# Redesigning a nanobody against a DUF4404 domain-containing protein

The target is a DUF4404 domain-containing protein from Methylococcaceae.

Target sequence: MAEKEVSEALFKLRTEVEKLEQGHPELRNKLEGLLEKLENRFEAGADGQHLQLVDEVRETVERFEVEHPTATAVVAEFLQVLSSIGV

Starting nanobody, numbered sequentially: QVKLQESGGGLVQPGGSLRLSCASSVPVSSLSFTGWYRQAPGKQRELVAGIYRNGYAYYADSVKGRFTISRDDAKNTVFLQMNSLTTEDTAVYYCNALLRIRGRRSSYWGQGTQVTVSS

A model of the two together, with the target as the first chain:
């Protein structure tokens, strides 16, 4: 996946995280932490290692979806954008 | 401590242009991400444009084609050029920057600059 498409997806993930600021601040902070890990991995530039991180983040966010049923629309969109990075 | 100072806001007629500046106390080339956010009265804060350290810029759909974010390393400043402004662009605009120090990320915000689009 080209560097431009990855950073575009990361920007979209950030826009989804910001939607949680008022209603779900604890979830917003958890997703922000995961997004920061993804962004750090992207800055490092290694393709193979970012795919393992994407899988770990996906599994974690799927648990958040179960734990936060009032935020499922934002979490589902986060997961959809996340899948566009990892294959 | 990173400090960000926005400037360039003001009153402008619809169809006009403004250029916002975000001056940084650290090299802007070292910022992992710099974003412009806006918040209109009674609305949630919105990320409208961002630029990553690699130089790629991205935009919210509402401003694509009208706004351009850029980074000037020599001036240590991130700019937002806003063209074809409408009354719906009226908001306080905030600069936000993410910087990694020893593997930790910190987020820094400016105080904001008012943009008012009115005839």
């Amino acid at each position: 996946m080209a560097e431009k498409e990855v950073s575009e997806a990361l920007f979209k993930l950030r826009t989804e995280v910001e939607k949680l600021e008022q209603g779900h601040p604890e979830l917003r902070n958890k997703l922000e932490g995961l997004l920061e890990k993804l962004e750090n991995r992207f800055e490092a530039g290694a393709d193979g290692q970012h795919l393992q991180l994407v899988d770990e983040v996906r599994e974690t966010v799927e648990r958040f979806e179960v734990e936060h049923p009032t935020a499922t629309a934002v979490v589902a969109e986060f997961l959809q954008v996340l899948s566009s990075i990892g294959v | 401590q990173v400090k960000l100072q926005e400037s360039g806001g003001g009153l402008v007629q619809p169809g006009g242009s403004l250029r916002l500046s975000c001056a940084s106390s650290v090299p802007v080339s070292s910022l992992s991400f710099t974003g412009w956010y806006r918040q209109a009265p009674g609305k949630q804060r919105e990320l409208v444009a961002g630029i990553y350290r690699n130089g790629y810029a991205y935009y919210a759909d509402s401003v694509k084609g009208r706004f351009t974010i850029s980074r000037d390393d020599a001036k240590n400043t991130v700019f937002l050029q806003m063209n074809s402004l409408t009354t719906e662009d009226t908001a306080v605009y905030y600069c936000n920057a993410l910087l990694r120090i020893r593997g930790r990320r910190s987020s820094y915000w400016g105080q904001g600059t008012q943009v008012t689009v009115s005839s």

All structures here, and all verdicts on whether binding rises, falls or holds, are computed rather than measured.

## Round 1: Y59T

Versus the starting design, the Y59T variant is predicted to be the stronger binder. In the nanobody's CDR2, tyrosine and threonine both only graze target Phe11, so the contacts do not explain the gain. This variant becomes the reference, the best design so far, on which new changes are made.

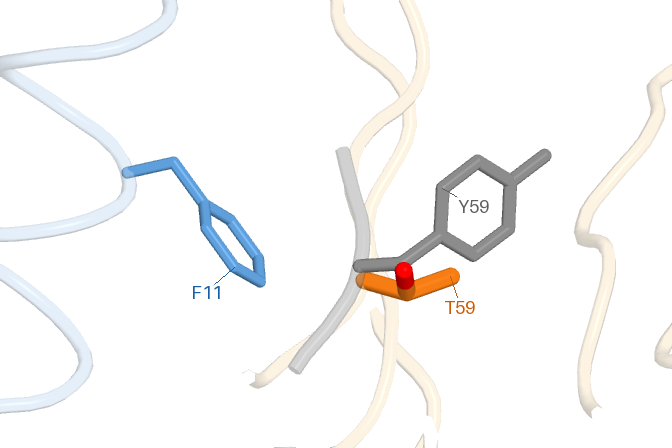
Y59T beside target Phe11, with the old side chain gray, the new one orange and target residues blue. In every panel, a dashed line is a polar contact in that particular model; the discussion ignores those that don't recur across predictions.

## Round 2: S32I

S32I, placed in the reference, leaves predicted binding about where it was. Ser32 in CDR1 hydrogen-bonds to target Glu43, while isoleucine has no hydroxyl and merely brushes it. That bond appears dispensable, but the reference keeps serine.

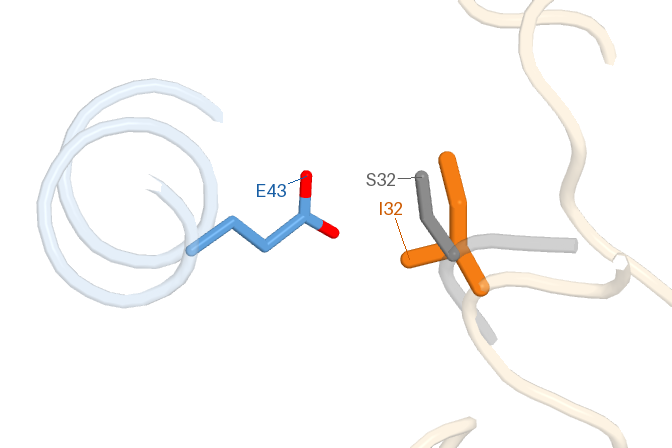
S32I with target Glu43.

## Round 3: Y58A

In a word, the forecast for Y58A is neutral. Tyr58 in CDR2 hydrogen-bonds to target Ser7 and the backbone of Lys4 and Glu8, and rests against Ser7, Glu8 and Phe11. Alanine retains only the Phe11 contact, suggesting that those polar bonds bring little net benefit. Tyr58 stays.

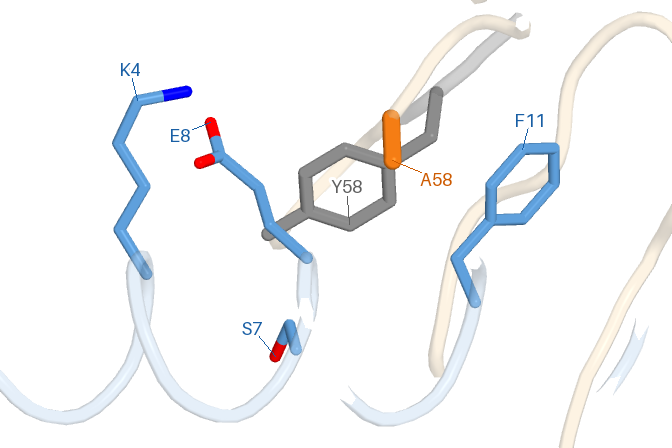
Y58A with target Lys4, Ser7, Glu8 and Phe11.

## Round 4: T59F

Against the reference, T59F is expected to bind more weakly and is not kept. Phenylalanine, like threonine, hardly reaches target Phe11, and contacts gained elsewhere do not rescue it. Both aromatic residues tried here trail threonine, so a smaller or β-branched side chain may suit the loop itself.

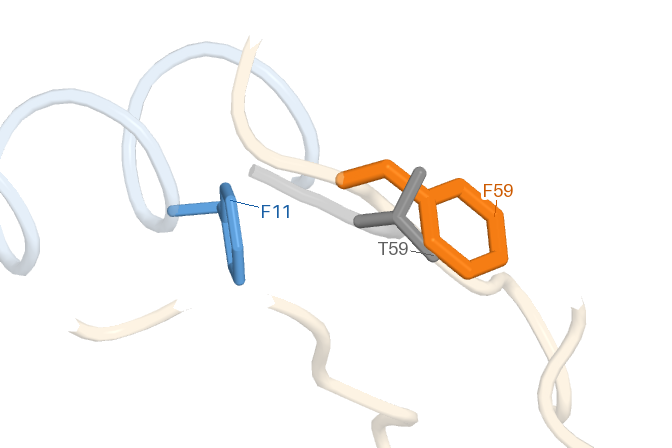
T59F with target Phe11.

## Round 5: Y58K/R100F

Y58K/R100F shifts predicted binding sharply for the worse and is dropped. The pair removes the ring lying against target Phe11 and the salt bridge from Arg100, in CDR3, to target Glu43. No reliable bound structure emerges, and neither change can be blamed alone.

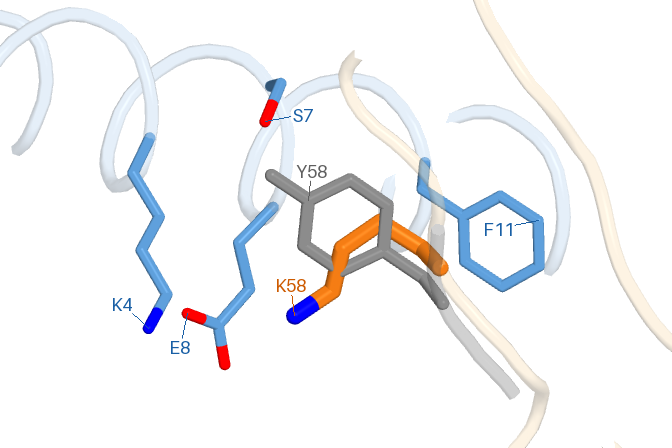
Y58K with target Lys4, Ser7, Glu8 and Phe11.

## Round 6: Y56R

The computed verdict on Y56R is a draw. Tyr56 in CDR2 lies against target Glu3 and Lys4. Arginine keeps the Lys4 contact and forms a salt bridge with Glu3, but an exposed charge pair competes with water and need not outperform a ring. The reference stands.

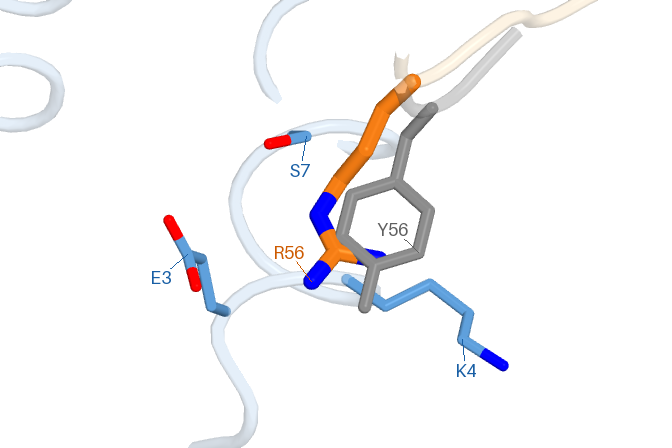
Y56R with target Glu3, Lys4 and Ser7.

## Round 7: Y56R/Y58R

Compared with the reference, Y56R/Y58R is modelled as the weaker binder. Arg58 still lies along target Ser7, Glu8 and Phe11 but lacks tyrosine's hydrogen bonds, and Arg56 only skims the target. The nanobody's Tyr52 also loses its hold on Phe11. Since Y56R alone was tolerated, Arg58 or the pairing of nearby positive charges may be responsible. Neither is kept.

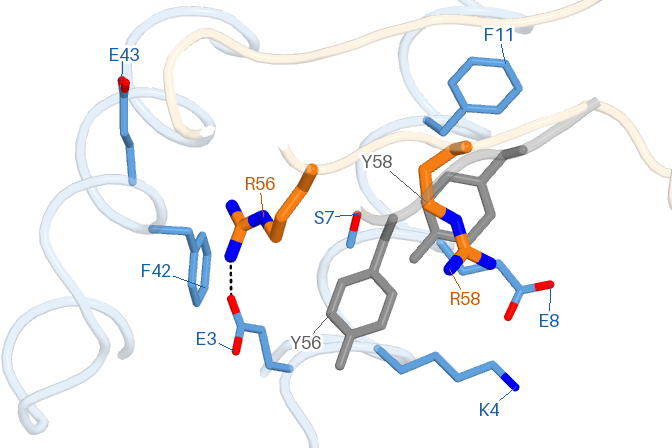
Y56R/Y58R with target residues including Glu3, Lys4, Ser7, Glu8 and Phe11.

## Round 8: F33Y/Y56H

F33Y/Y56H moves predicted binding in the unfavorable direction and is set aside. Phe33 in CDR1 touches target Phe11 and Arg14, whereas tyrosine keeps only Arg14. The smaller His56 gives up close contact with target Glu3 and Lys4. Either loss could matter.

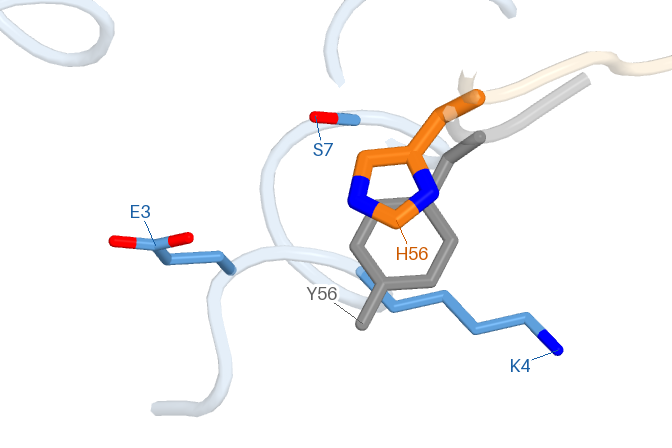
Y56H with target Glu3, Lys4 and Ser7.

## Round 9: Y56R/T59I

Summed up, the prediction for Y56R/T59I is much worse, and it is discarded. The complex cannot be modelled with confidence. Y56R was neutral alone, which points to Ile59 or the combination. Isoleucine is β-branched like threonine, so branching is apparently not enough.

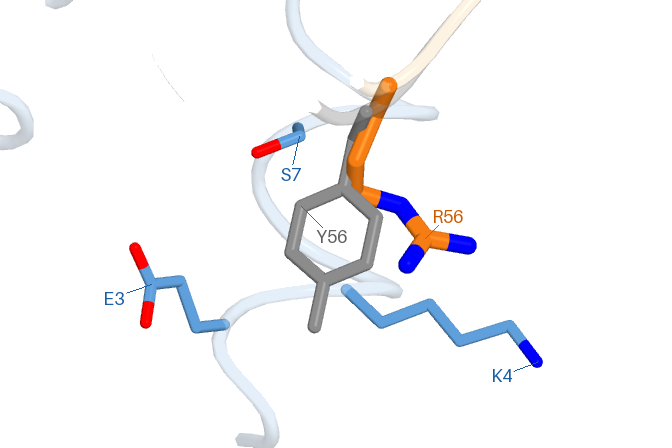
Y56R with target Glu3, Lys4 and Ser7.

## Round 10: Y56I/T59Y

Next to the reference, Y56I/T59Y is expected to be a far weaker binder and goes no further. It removes the ring beside target Glu3 and Lys4 and restores the less favored Tyr59. Without a dependable bound structure, contacts cannot explain the size of the drop.

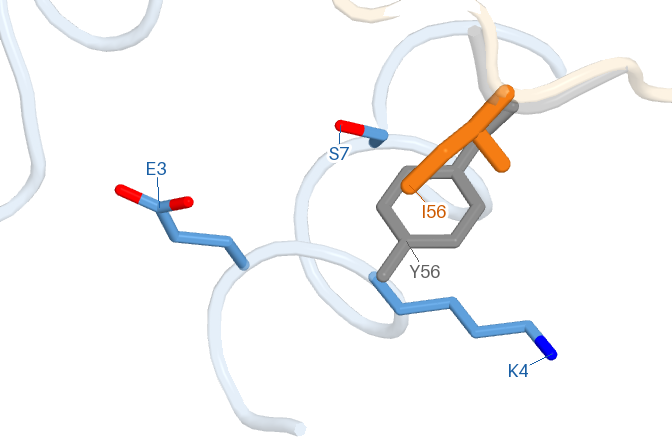
Y56I with target Glu3, Lys4 and Ser7.

## Round 11: L98W

Placing L98W in the reference leaves computed binding essentially unchanged. Leu98 in CDR3 scarcely meets target Arg14, while tryptophan presses against both Arg14 and Glu39. However, the nanobody's Phe33 loses Arg14 and its Tyr56 loses Glu3, so the added bulk seems to trade one contact for another. Leucine stays.

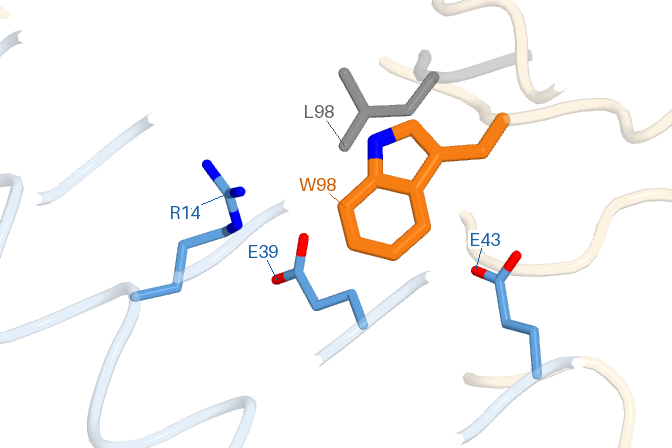
L98W with target Arg14, Glu39 and Glu43.

## Round 12: Y58F/R100N

The forecast for Y58F/R100N is much better, and it becomes the reference. Phe58 sheds tyrosine's hydrogen bonds but lies against target Lys4, Ser7, Glu8 and Phe11. Asn100 exchanges the Glu43 salt bridge for a hydrogen bond to target Asn40. Nearby, the nanobody's Tyr52 gains contact with Glu39 and its Asn54 bonds to Ser7.

A ring with no hydroxyl to strip of water may sit more comfortably here, and asparagine is a natural partner for another amide. The credit cannot be divided between them.

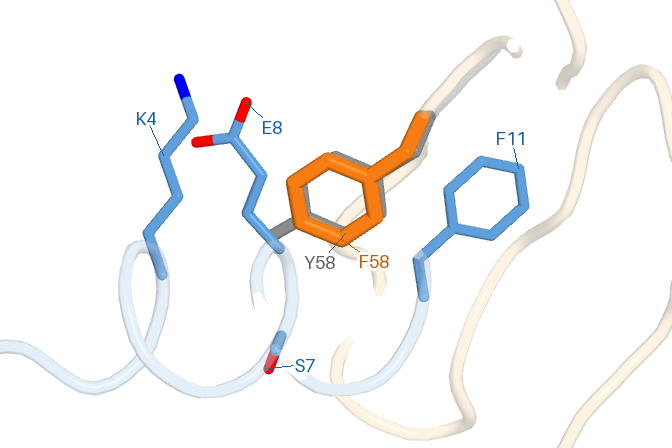
Y58F with target Lys4, Ser7, Glu8 and Phe11.

## Round 13: R53P/Y56H

Versus the new reference, R53P/Y56H is predicted to bind less well and is not adopted. In CDR2, proline still touches target Glu43 but cannot make Arg53's salt bridge, although the nanobody's Arg105 picks one up. His56 keeps target Lys4 while losing Glu3 and Ser7, and Phe58 slips off Lys4. Either change could contribute.

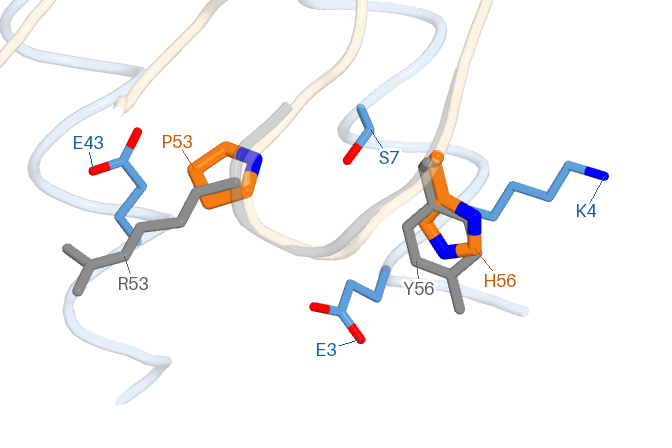
R53P/Y56H with target Glu3, Lys4, Ser7 and Glu43.

## Round 14: F33M/R53K

F33M/R53K shifts modelled binding strongly downward and is left behind. Met33 touches target Phe11 and Glu39 but not Arg14, and Lys53 finds no stable partner. The nanobody settles differently, losing its Ser32 bond to Glu43 and framework contacts with Glu18 and Lys19. The flat Phe33 ring may help set the orientation, though this pair cannot establish that.

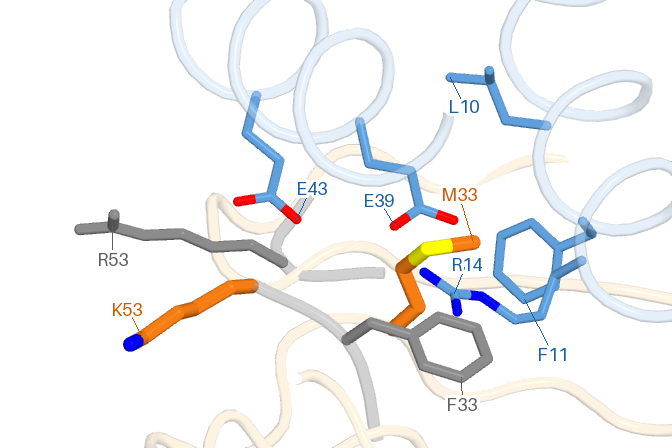
F33M/R53K with target Leu10, Phe11, Arg14, Glu39 and Glu43.

## Round 15: Y52L/N100H

Put briefly, Y52L/N100H is predicted to be far worse, so the reference holds. Tyr52 in CDR2 touches target Ser7, Phe11 and Glu39, and hydrogen-bonds to Glu39 and the Phe11 backbone. Leucine offers neither ring nor hydroxyl, while histidine replaces the amide bonded to target Asn40. No trustworthy complex results, leaving each change's share unknown.

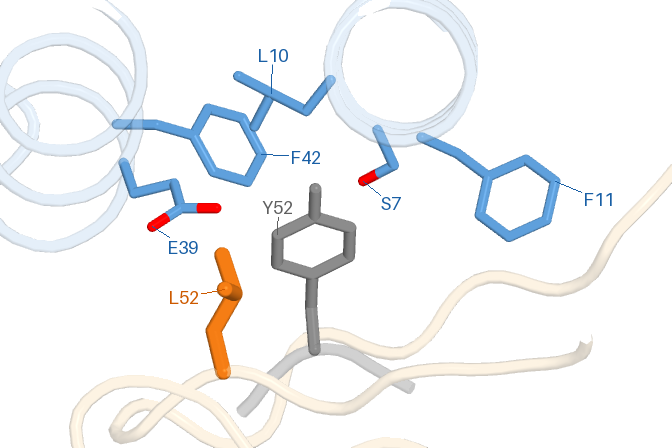
Y52L with target Ser7, Leu10, Phe11, Glu39 and Phe42.

## Round 16: Y56R

Against the current reference, Y56R is expected to bind far more weakly and is rejected. Arginine again pairs with target Glu3 and touches Lys4, but Tyr56's Ser7 contact disappears and Phe58 loses Lys4. The same change was neutral in round 6, before Y58F/R100N. Perhaps Tyr56 now supports the Phe58 ring, showing how a change can depend on its background.

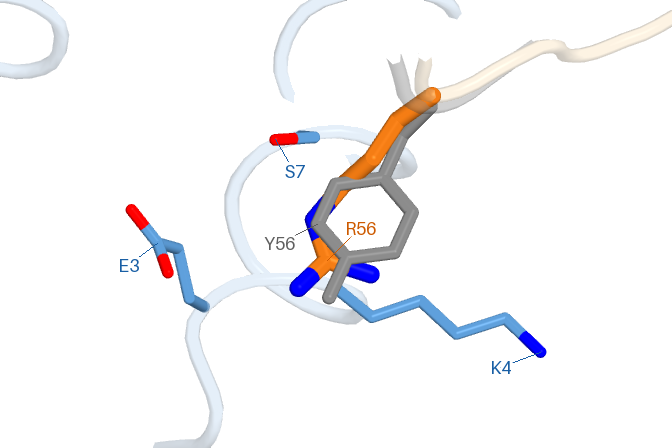
Y56R with target Glu3, Lys4 and Ser7.

## Round 17: R53K/R105T

R53K/R105T shifts predicted binding favorably and becomes the reference. Lys53 preserves the salt bridge to target Glu43, so lysine is workable here despite round 14. In CDR3, Thr105 keeps contact with target Glu36, adds a hydrogen bond to Asn40 and removes a positive charge from beside target Arg14. Asn100 also nestles against Asn40. Reduced repulsion and better polar pairing are plausible reasons, though neither change is tested alone.

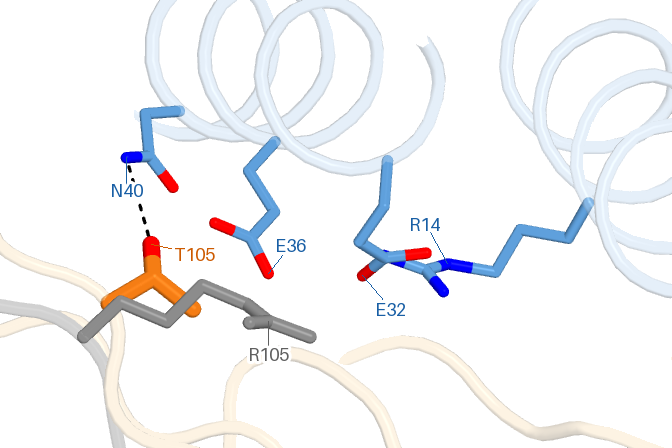
R105T with target Arg14, Glu32, Glu36 and Asn40.

## The resulting design

The best design overall carries R53K/Y58F/Y59T/R100N/R105T. It is predicted to bind far better than the start, with a confidently modelled interface.

Final sequence: QVKLQESGGGLVQPGGSLRLSCASSVPVSSLSFTGWYRQAPGKQRELVAGIYKNGYAFTADSVKGRFTISRDDAKNTVFLQMNSLTTEDTAVYYCNALLNIRGRTSSYWGQGTQVTVSS

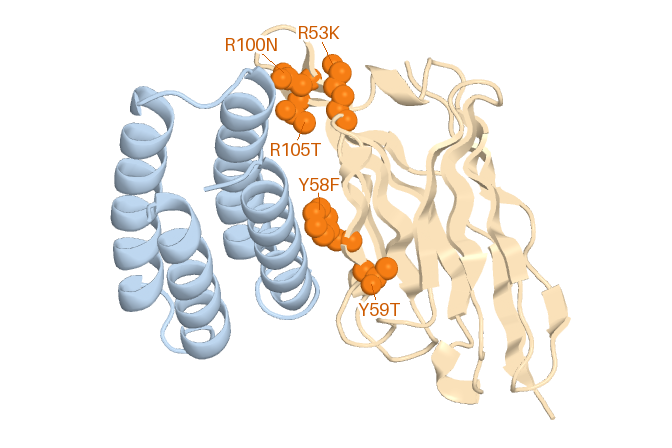
The final complex, with the target pale blue, the nanobody pale orange and side chains that differ from the start as orange spheres.

## What this target wants from a binder

The predictions favor a mostly aromatic cluster around target Phe11, made of the nanobody's Phe33, Tyr52 and Phe58 with framework Leu47. Beside it, they favor Tyr56 against target Glu3 and Lys4, Asn54 bonding to Glu3 and Ser7, and a small threonine at 59.

Along the target's other contacted helix, they favor a positive side chain at binder position 53 for Glu43, and compact, neutral hydrogen-bonding residues at 100 and 105 for Asn40. Much of this evidence comes from paired changes. Framework Tyr37, Lys43, Gln44 and Arg45 engage the target between Glu18 and Gln22, but were never varied.

The predictions discourage larger side chains at 59, positive charges at 58, and replacing Tyr56 once Phe58 and Asn100 are present. They also caution against disturbing Phe33 or Tyr52, or placing positive charge near target Arg14. Although the target is rich in glutamate, adding arginine never improves predicted binding in these rounds.